Student: A tyrosine on one helix of this tRNA-specific adenosine deaminase meets side chain after side chain of a 69-residue minibinder. How do the two proteins fit together?

The target sequence: MVSANDTVNIAYANNDGSNDNGSSNHYYMRQALEQAYLAYQQGEIPVGAVVVSANGEIIGKGYNRTIMDADPTAHAEIMALRMAAKAMGNYRLTGCKLYVSLEPCMMCLGAILHSRLSEIVFAARDVKTGACGGVIDIHANHQLNHQTRVSMGILQEESTALLRQFFKERRQGKNHVNTNKV

The starting binder: QLNPLGLTPEELRQEAAIFIAVLAFRQIPGAEATEATVREFLRRRGVTGRDDPEAYDEAVREIVRRLRQ

Here is the predicted structure of the unmutated complex.
Amino acid sequence: MVSANDTVNIAYANNDGSNDNGSSNHYYMRQALEQAYLAYQQGEIPVGAVVVSANGEIIGKGYNRTIMDADPTAHAEIMALRMAAKAMGNYRLTGCKLYVSLEPCMMCLGAILHSRLSEIVFAARDVKTGACGGVIDIHANHQLNHQTRVSMGILQEESTALLRQFFKERRQGKNHVNTNKV
Amino acid sequence: QLNPLGLTPEELRQEAAIFIAVLAFRQIPGAEATEATVREFLRRRGVTGRDDPEAYDEAVREIVRRLRQ
Repeated sequence: MVSANDTVNIAYANNDGSNDNGSSNHYYMRQALEQAYLAYQQGEIPVGAVVVSANGEIIGKGYNRTIMDADPTAHAEIMALRMAAKAMGNYRLTGCKLYVSLEPCMMCLGAILHSRLSEIVFAARDVKTGACGGVIDIHANHQLNHQTRVSMGILQEESTALLRQFFKERRQGKNHVNTNKV
Repeated sequence: QLNPLGLTPEELRQEAAIFIAVLAFRQIPGAEATEATVREFLRRRGVTGRDDPEAYDEAVREIVRRLRQ
């Protein structure tokens, strides 16, 4: 029964007991997009990320905070990794997955590889700073990446739409928003 | 960090999903915003009312309302 207190509750696609990664990947990427929405509403480039443990628990969340924190490293991925590492009591996040709405840059990919994540999934390619195929293919260098699988495309259109809207508003408004991640 | 908008987790999920669906639907050239077209749009993206049909119907109506503004 839908609770009247929740007003409107859109359902994500669910798998009827199947082990279909596609359903789980959409669920986790939508959680990353919720973080991206928070960044958007704060005047930050709308990038969001979540870290998921091997048993399916979200153990870290983050959204872009570079402007509000005055911190060039405060990307969604870094925020989510810090929270997850603290929750695990370990900077090595073996067996965990990162979902992020935009392709990681070189800085974030370095942190991802250092954390020993088993997988990263990103929604939209970043042709300006992406290190997983957008600008450079660091993820494909097996001397640097021994363990982390990289895939993309989950909710790409949703992520792209949010980014496009953010930059459209900046062009129209020309306000004091710092675009460090793009 | 937390939720700077003062939303519960359920409110955040709902508001973010509706907001992003509106933006993504607008990227479709020539699409007319009706409940039928919005439902098809959501279905293609794996969003259904399977678990909560009433909340889904309300979300569809809200998406259409915002697209028509």

Tutor: Every structure and binding outcome here is a computer prediction, not a measurement. That tyrosine is the target's Tyr37, contacted by binder Leu5, Leu12, Glu15, Ala16 and Phe19. Further along the binder's first helix, Ile20, Leu23 and Ala24 face the target helix carrying Glu158 and Leu162. Arg45, on the binder's second helix, forms a salt bridge with target Glu158. Each design is compared with the parent sequence, meaning the best so far.

Student: What does L23G/A24S do in the first helix?

Tutor: It is expected to reduce affinity sharply. Binder Leu23 rests against target Ala161, Leu162 and Gln165, whereas glycine only grazes Ala161. Serine keeps little of alanine's contact with target Glu158, and the binder shifts, losing its Arg45 backbone hydrogen bond to target Arg30. Lost nonpolar bulk and a more flexible helix may both contribute.

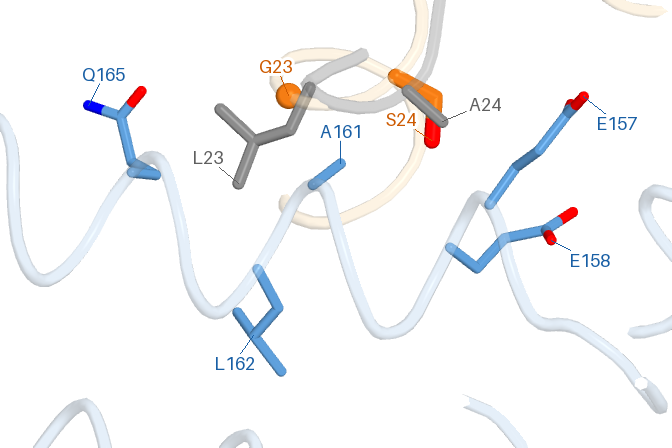
L23G/A24S beside target Glu158, Ala161, Leu162 and Gln165, with old side chains gray, new ones orange and target residues blue. Dashes in these pictures mark polar contacts in a single prediction; the text goes by what most predictions agree on, which may be fewer bonds.

Student: And L2F/F19Y?

Tutor: This design is expected to be a much weaker binder. Phe2, in the binder's opening loop, settles against target Tyr63. Binder Tyr19 keeps phenylalanine's contacts with target Tyr37, Tyr40 and Leu162 and adds a hydrogen bond to Tyr40. The binder moves and its Leu5 leaves target Tyr37, but the contacts hardly explain so large a loss.

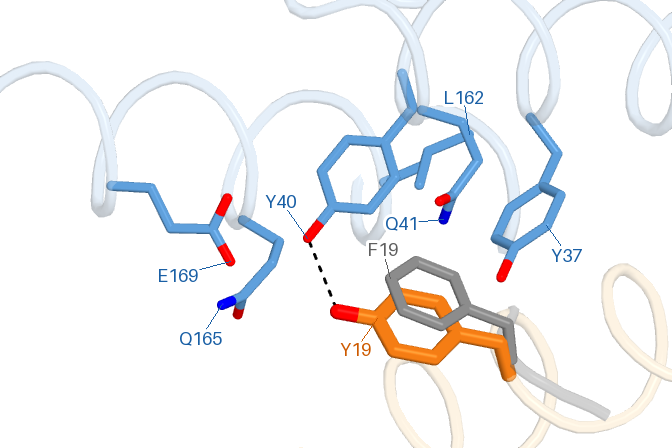
F19Y among target Tyr37, Tyr40 and Leu162.

Student: How does Q14D/D52L fare?

Tutor: The pair is expected to reduce affinity greatly. Binder Gln14 lies against target Ile10, and binder Asp52, in a loop, brushes target Val2. The variant cannot be placed reliably, so its contacts are unknown. Aspartate, short and charged, may suit both the helix and its nonpolar neighbor poorly.

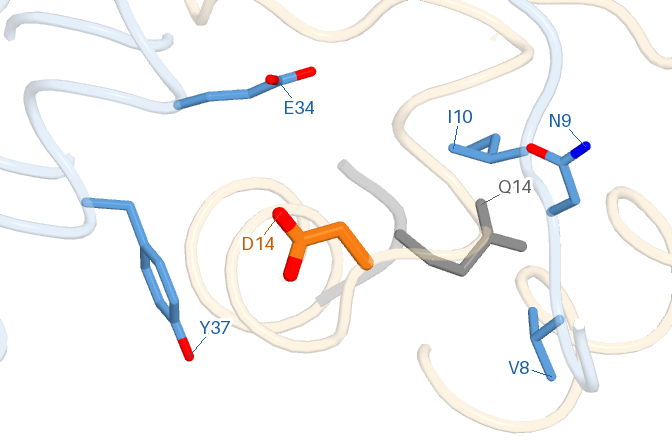
Q14D overlaid on the parent's pose, near target Val8, Asn9 and Ile10.

Student: What about Q1V/R13K/A17P?

Tutor: A far weaker binder is expected, with no dependable binding geometry. In the parent sequence, Arg13 contacts target Tyr12 and Glu34, while Gln1 and Ala17 scarcely engage. Proline lacks a backbone hydrogen bond donor and could disrupt the first helix, though its effect is not isolated.

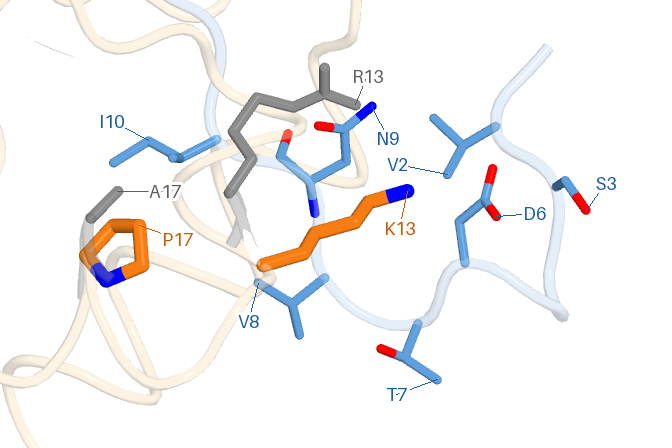
R13K/A17P overlaid on the parent's pose, near target Val8, Asn9 and Ile10.

Student: Suppose the edits are R13K/L23F/E54V.

Tutor: They are expected to reduce affinity steeply, and the binder's placement becomes uncertain. Its Glu54, on the third helix, has no stable target contact, whereas its Arg13 and Leu23 both do. A rigid phenyl ring may fit poorly where leucine meets target Ala161 and Leu162.

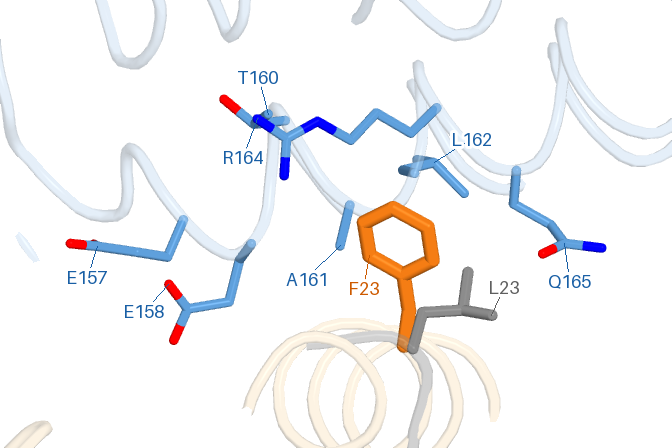
L23F overlaid on the parent's pose, beside target Ala161, Leu162 and Gln165.

Student: What happens with L23K/A55S?

Tutor: That is expected to be a much weaker binder too, with no trustworthy arrangement. Binder Ala55 only skims target Ile10, so suspicion falls on lysine bringing a charge to the largely nonpolar patch that binder Leu23 covers.

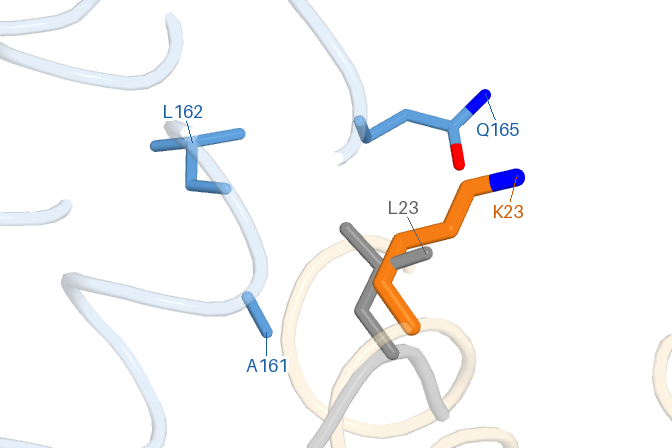
L23K beside target Ala161, Leu162 and Gln165.

Student: And L12V/R45E?

Tutor: These edits are expected to reduce affinity heavily. Binder Leu12 spans target Glu34, Tyr37 and Leu38, but the shorter valine reaches only Leu38. Binder Glu45 keeps the backbone hydrogen bond to target Arg30, yet trades a salt bridge for a negative charge beside target Glu157 and Glu158. The binder shifts, plausibly from repulsion and thinner packing together.

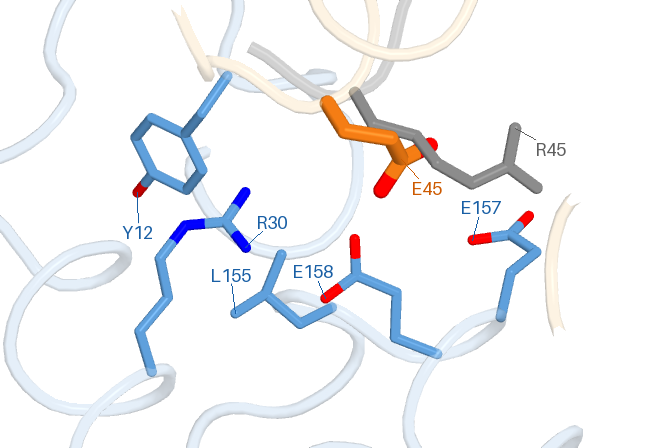
R45E near target Arg30, Glu157 and Glu158.

Student: What comes of L12P/I18Q?

Tutor: The result is expected to be a far weaker binder, and its position is unresolved. Binder Ile18 makes no lasting target contact. Proline in place of Leu12 probably distorts the first helix while removing the side chain that covers target Tyr37 and Leu38.

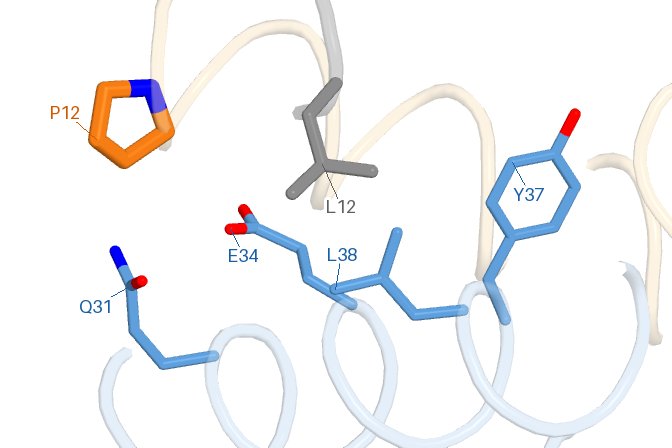
L12P overlaid on the parent's pose, facing target Glu34, Tyr37 and Leu38.

Student: How about L2F/I20G?

Tutor: Together they are expected to reduce affinity greatly, leaving no reliable complex. Binder Leu2 is peripheral, but binder Ile20 nestles against target Leu33, Glu158 and Leu162. Glycine would leave a gap there and could loosen the helix. L2F is never seen alone, so its share is unknown.

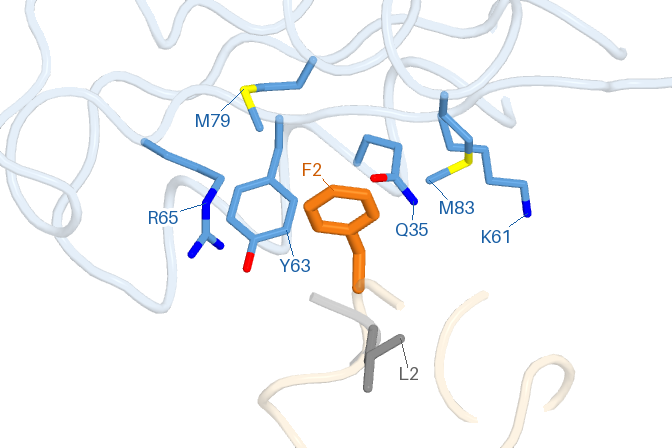
L2F near target Lys61, Tyr63 and Arg65.

Student: What is predicted for L23M/R45K?

Tutor: It is expected to be a much weaker binder, with no credible placement. Methionine stays nonpolar and lysine stays positive, so shape may matter: leucine's branching against target Leu162, or arginine's broad charged group against target Glu158. Either edit could be responsible.

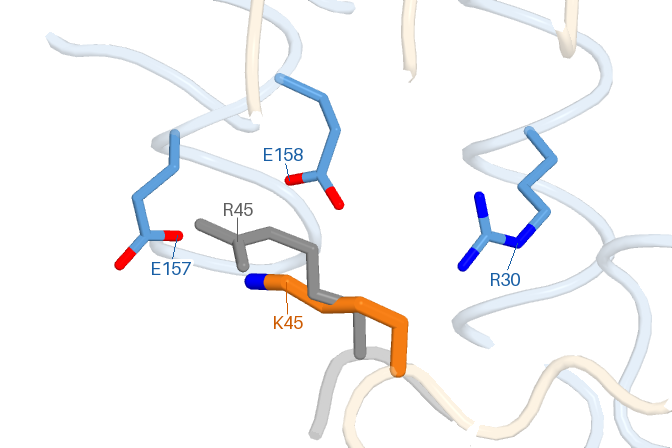
R45K near target Arg30, Glu157 and Glu158.

Student: And L12N/A16S?

Tutor: This pair is expected to reduce affinity severely. Binder Leu12 and Ala16 both lie against target Glu34 and Tyr37, and the variant has no well-defined fit. Burying polar groups there probably costs hydrogen bonds to water without replacing them.

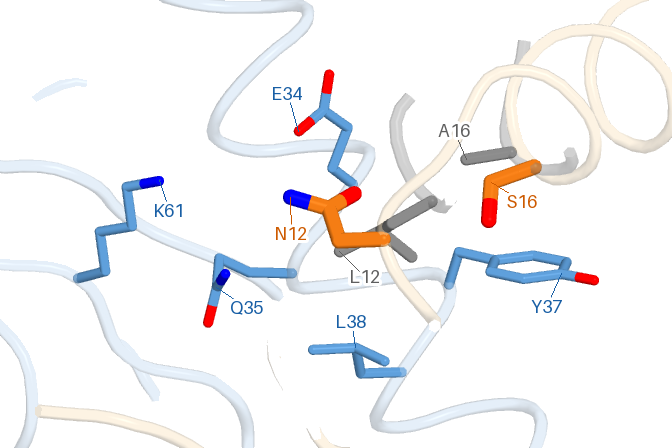
L12N/A16S overlaid on the parent's pose, facing target Glu34, Tyr37 and Leu38.

Student: What does A24V/V47I do?

Tutor: It is expected to enhance affinity, and this design becomes the parent sequence. Binder Val24 retains the contact with target Glu158. In the loop after the second helix, Ile47 presses against target Ile10, which valine only brushed. Binder Arg45 gains a salt bridge to target Glu157, and binder Asn3 reaches target Leu38, although binder Ile20 leaves target Leu33. Slightly larger nonpolar side chains may seat the binder better, but the edits cannot be credited separately.

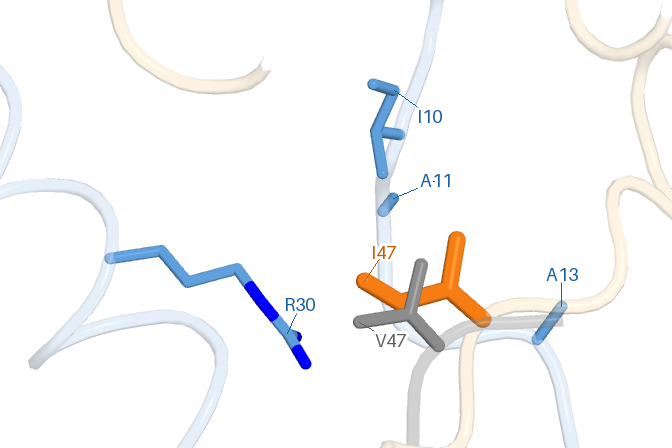
V47I among target Ile10, Ala11, Ala13 and Arg30.

Student: How does N3A/E15I compare with that?

Tutor: It is expected to be a weaker binder. Binder Ala3 still meets target Leu38 and binder Ile15 still meets target Tyr37, but the binder's Leu5 loses that tyrosine. The contacts otherwise offer little explanation.

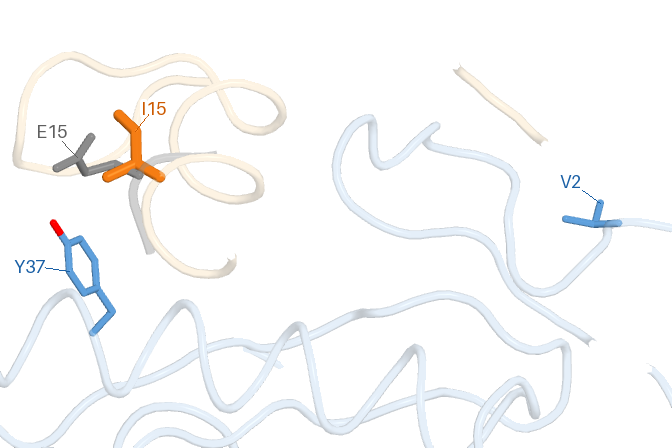
E15I with target Val2 and Tyr37.

Student: What about L5Y/R13K?

Tutor: These edits are expected to reduce affinity. Binder Leu5 touches target Tyr37, Leu38 and Gln41, whereas tyrosine keeps only Gln41. Binder Lys13 stays against target Glu34 but lacks the salt bridge that Arg13 makes in the current parent sequence. The binder also shifts, its Glu15 gaining a hydrogen bond to target Tyr37 and its Gln27 losing one to target Arg164. Leucine's compactness and arginine's reach may both be missed.

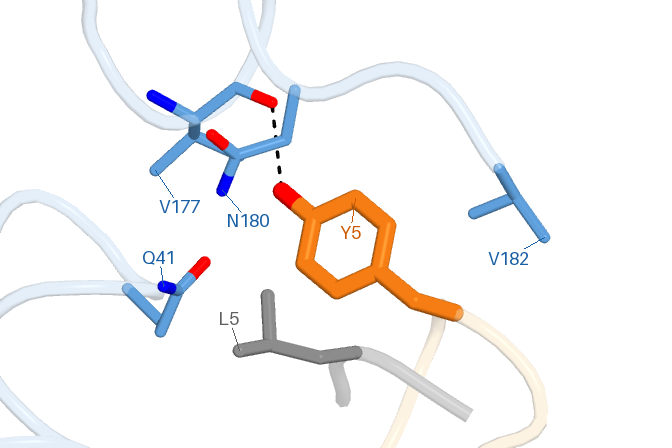
L5Y near target Gln41, with the old binder overlaid on the new pose.

Student: And A17V/T48S/D52S?

Tutor: This design is expected to be a stronger binder, so all three edits join the parent sequence. The old residues hardly engage the target. Now binder Val17 rests on target Ile10 and Tyr12, and the backbone of binder Ser48 hydrogen bonds with that of target Ala11. Binder Ser52 contacts target Val8 and Asn9, hydrogen bonding to the Val8 backbone. Some packing disappears, including binder Leu5 on target Tyr37, so that loss alone need not be harmful. Small serines may let the binder's loop approach the target's N-terminal loop more closely.

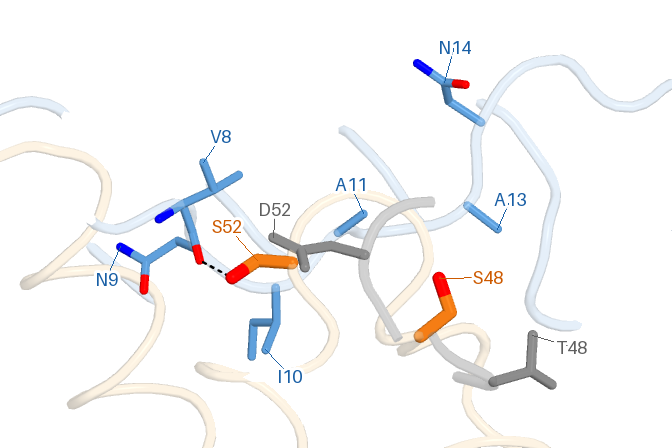
T48S/D52S along target Val8, Asn9, Ile10 and Ala11.

Student: What happens with L7M/D51P?

Tutor: They are expected to enhance affinity, and both carry forward. Binder Met7 lightly touches target Tyr37 and Leu38, where leucine had no consistent contact. Binder Pro51 lies against target Asp6, whereas aspartate lay against target Ala11. In the opening loop, binder Asn3 replaces Pro4 against target Leu38. The new proline may stiffen its loop, and it removes a negative charge near an acidic residue, though methionine could contribute too.

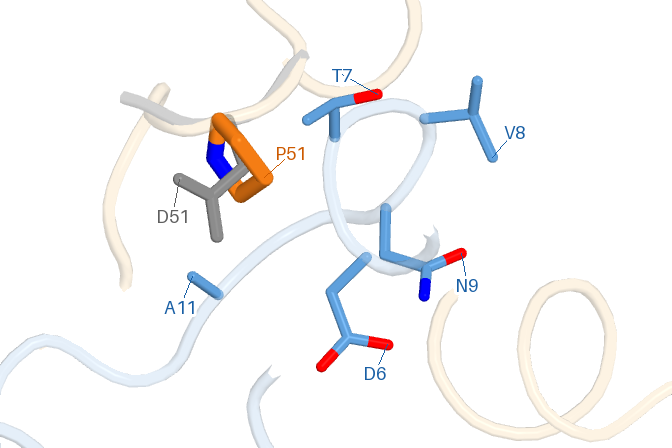
D51P near target Asp6, Thr7 and Ala11.

Student: How does E10Y/R45Q/I47F fare?

Tutor: It is expected to be a far weaker binder. Binder Tyr10 loses glutamate's contacts with target Val8 and Asn9. Binder Gln45 touches target Leu155 but gives up the salt bridges to Glu157 and Glu158 and the hydrogen bond to Arg30. Binder Phe47 merely grazes target Arg30, where isoleucine sat against both Tyr12 and Arg30. The binder shifts, perhaps through lost charge pairing and added bulk.

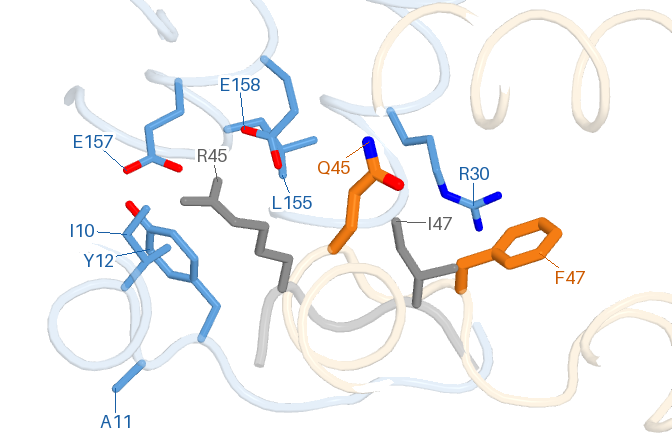
R45Q/I47F near target Tyr12, Arg30, Leu155, Glu157 and Glu158.

Student: Which design comes out best overall?

Tutor: The one carrying L7M/A17V/A24V/V47I/T48S/D51P/D52S. It is expected to be a much stronger binder than the start, and its interface is predicted with confidence.

Its sequence: QLNPLGMTPEELRQEAVIFIAVLVFRQIPGAEATEATVREFLRRRGISGRPSPEAYDEAVREIVRRLRQ

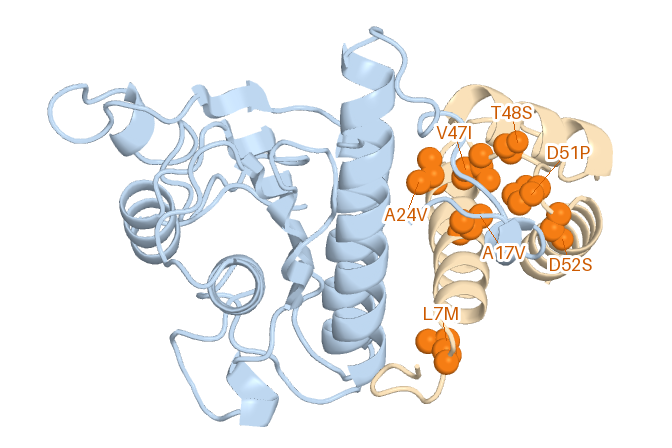
The whole final complex, with the target pale blue, the binder pale orange and side chains that differ from the start as orange spheres.

Student: So what does this target want from a binder?

Tutor: The predictions favor an intact first helix with a nonpolar face: binder Leu12, Ala16 and Phe19 around target Tyr37, Ile20 and Val24 against target Glu158, and Leu23 over target Ala161 and Leu162. They also favor arginines facing acids, with binder Arg13 at target Glu34 and binder Arg45 at target Glu157 and Glu158.

Around that core, they favor binder Leu5 against target Leu38, and modest branched side chains, binder Val17 and Ile47, against target Tyr12. The binder loop bearing Ser48, Pro51 and Ser52 follows the target's N-terminal segment, making backbone hydrogen bonds to target Asn9, Ala11 and Ala13.

Because the edits come in groups, each preference is an inference. With that caution, the predictions disfavor proline or glycine in the first helix, shorter or polar replacements for binder Leu12, aromatic rings at binder positions 5 and 47, and even conservative replacements for binder Arg13, Leu23 and Arg45.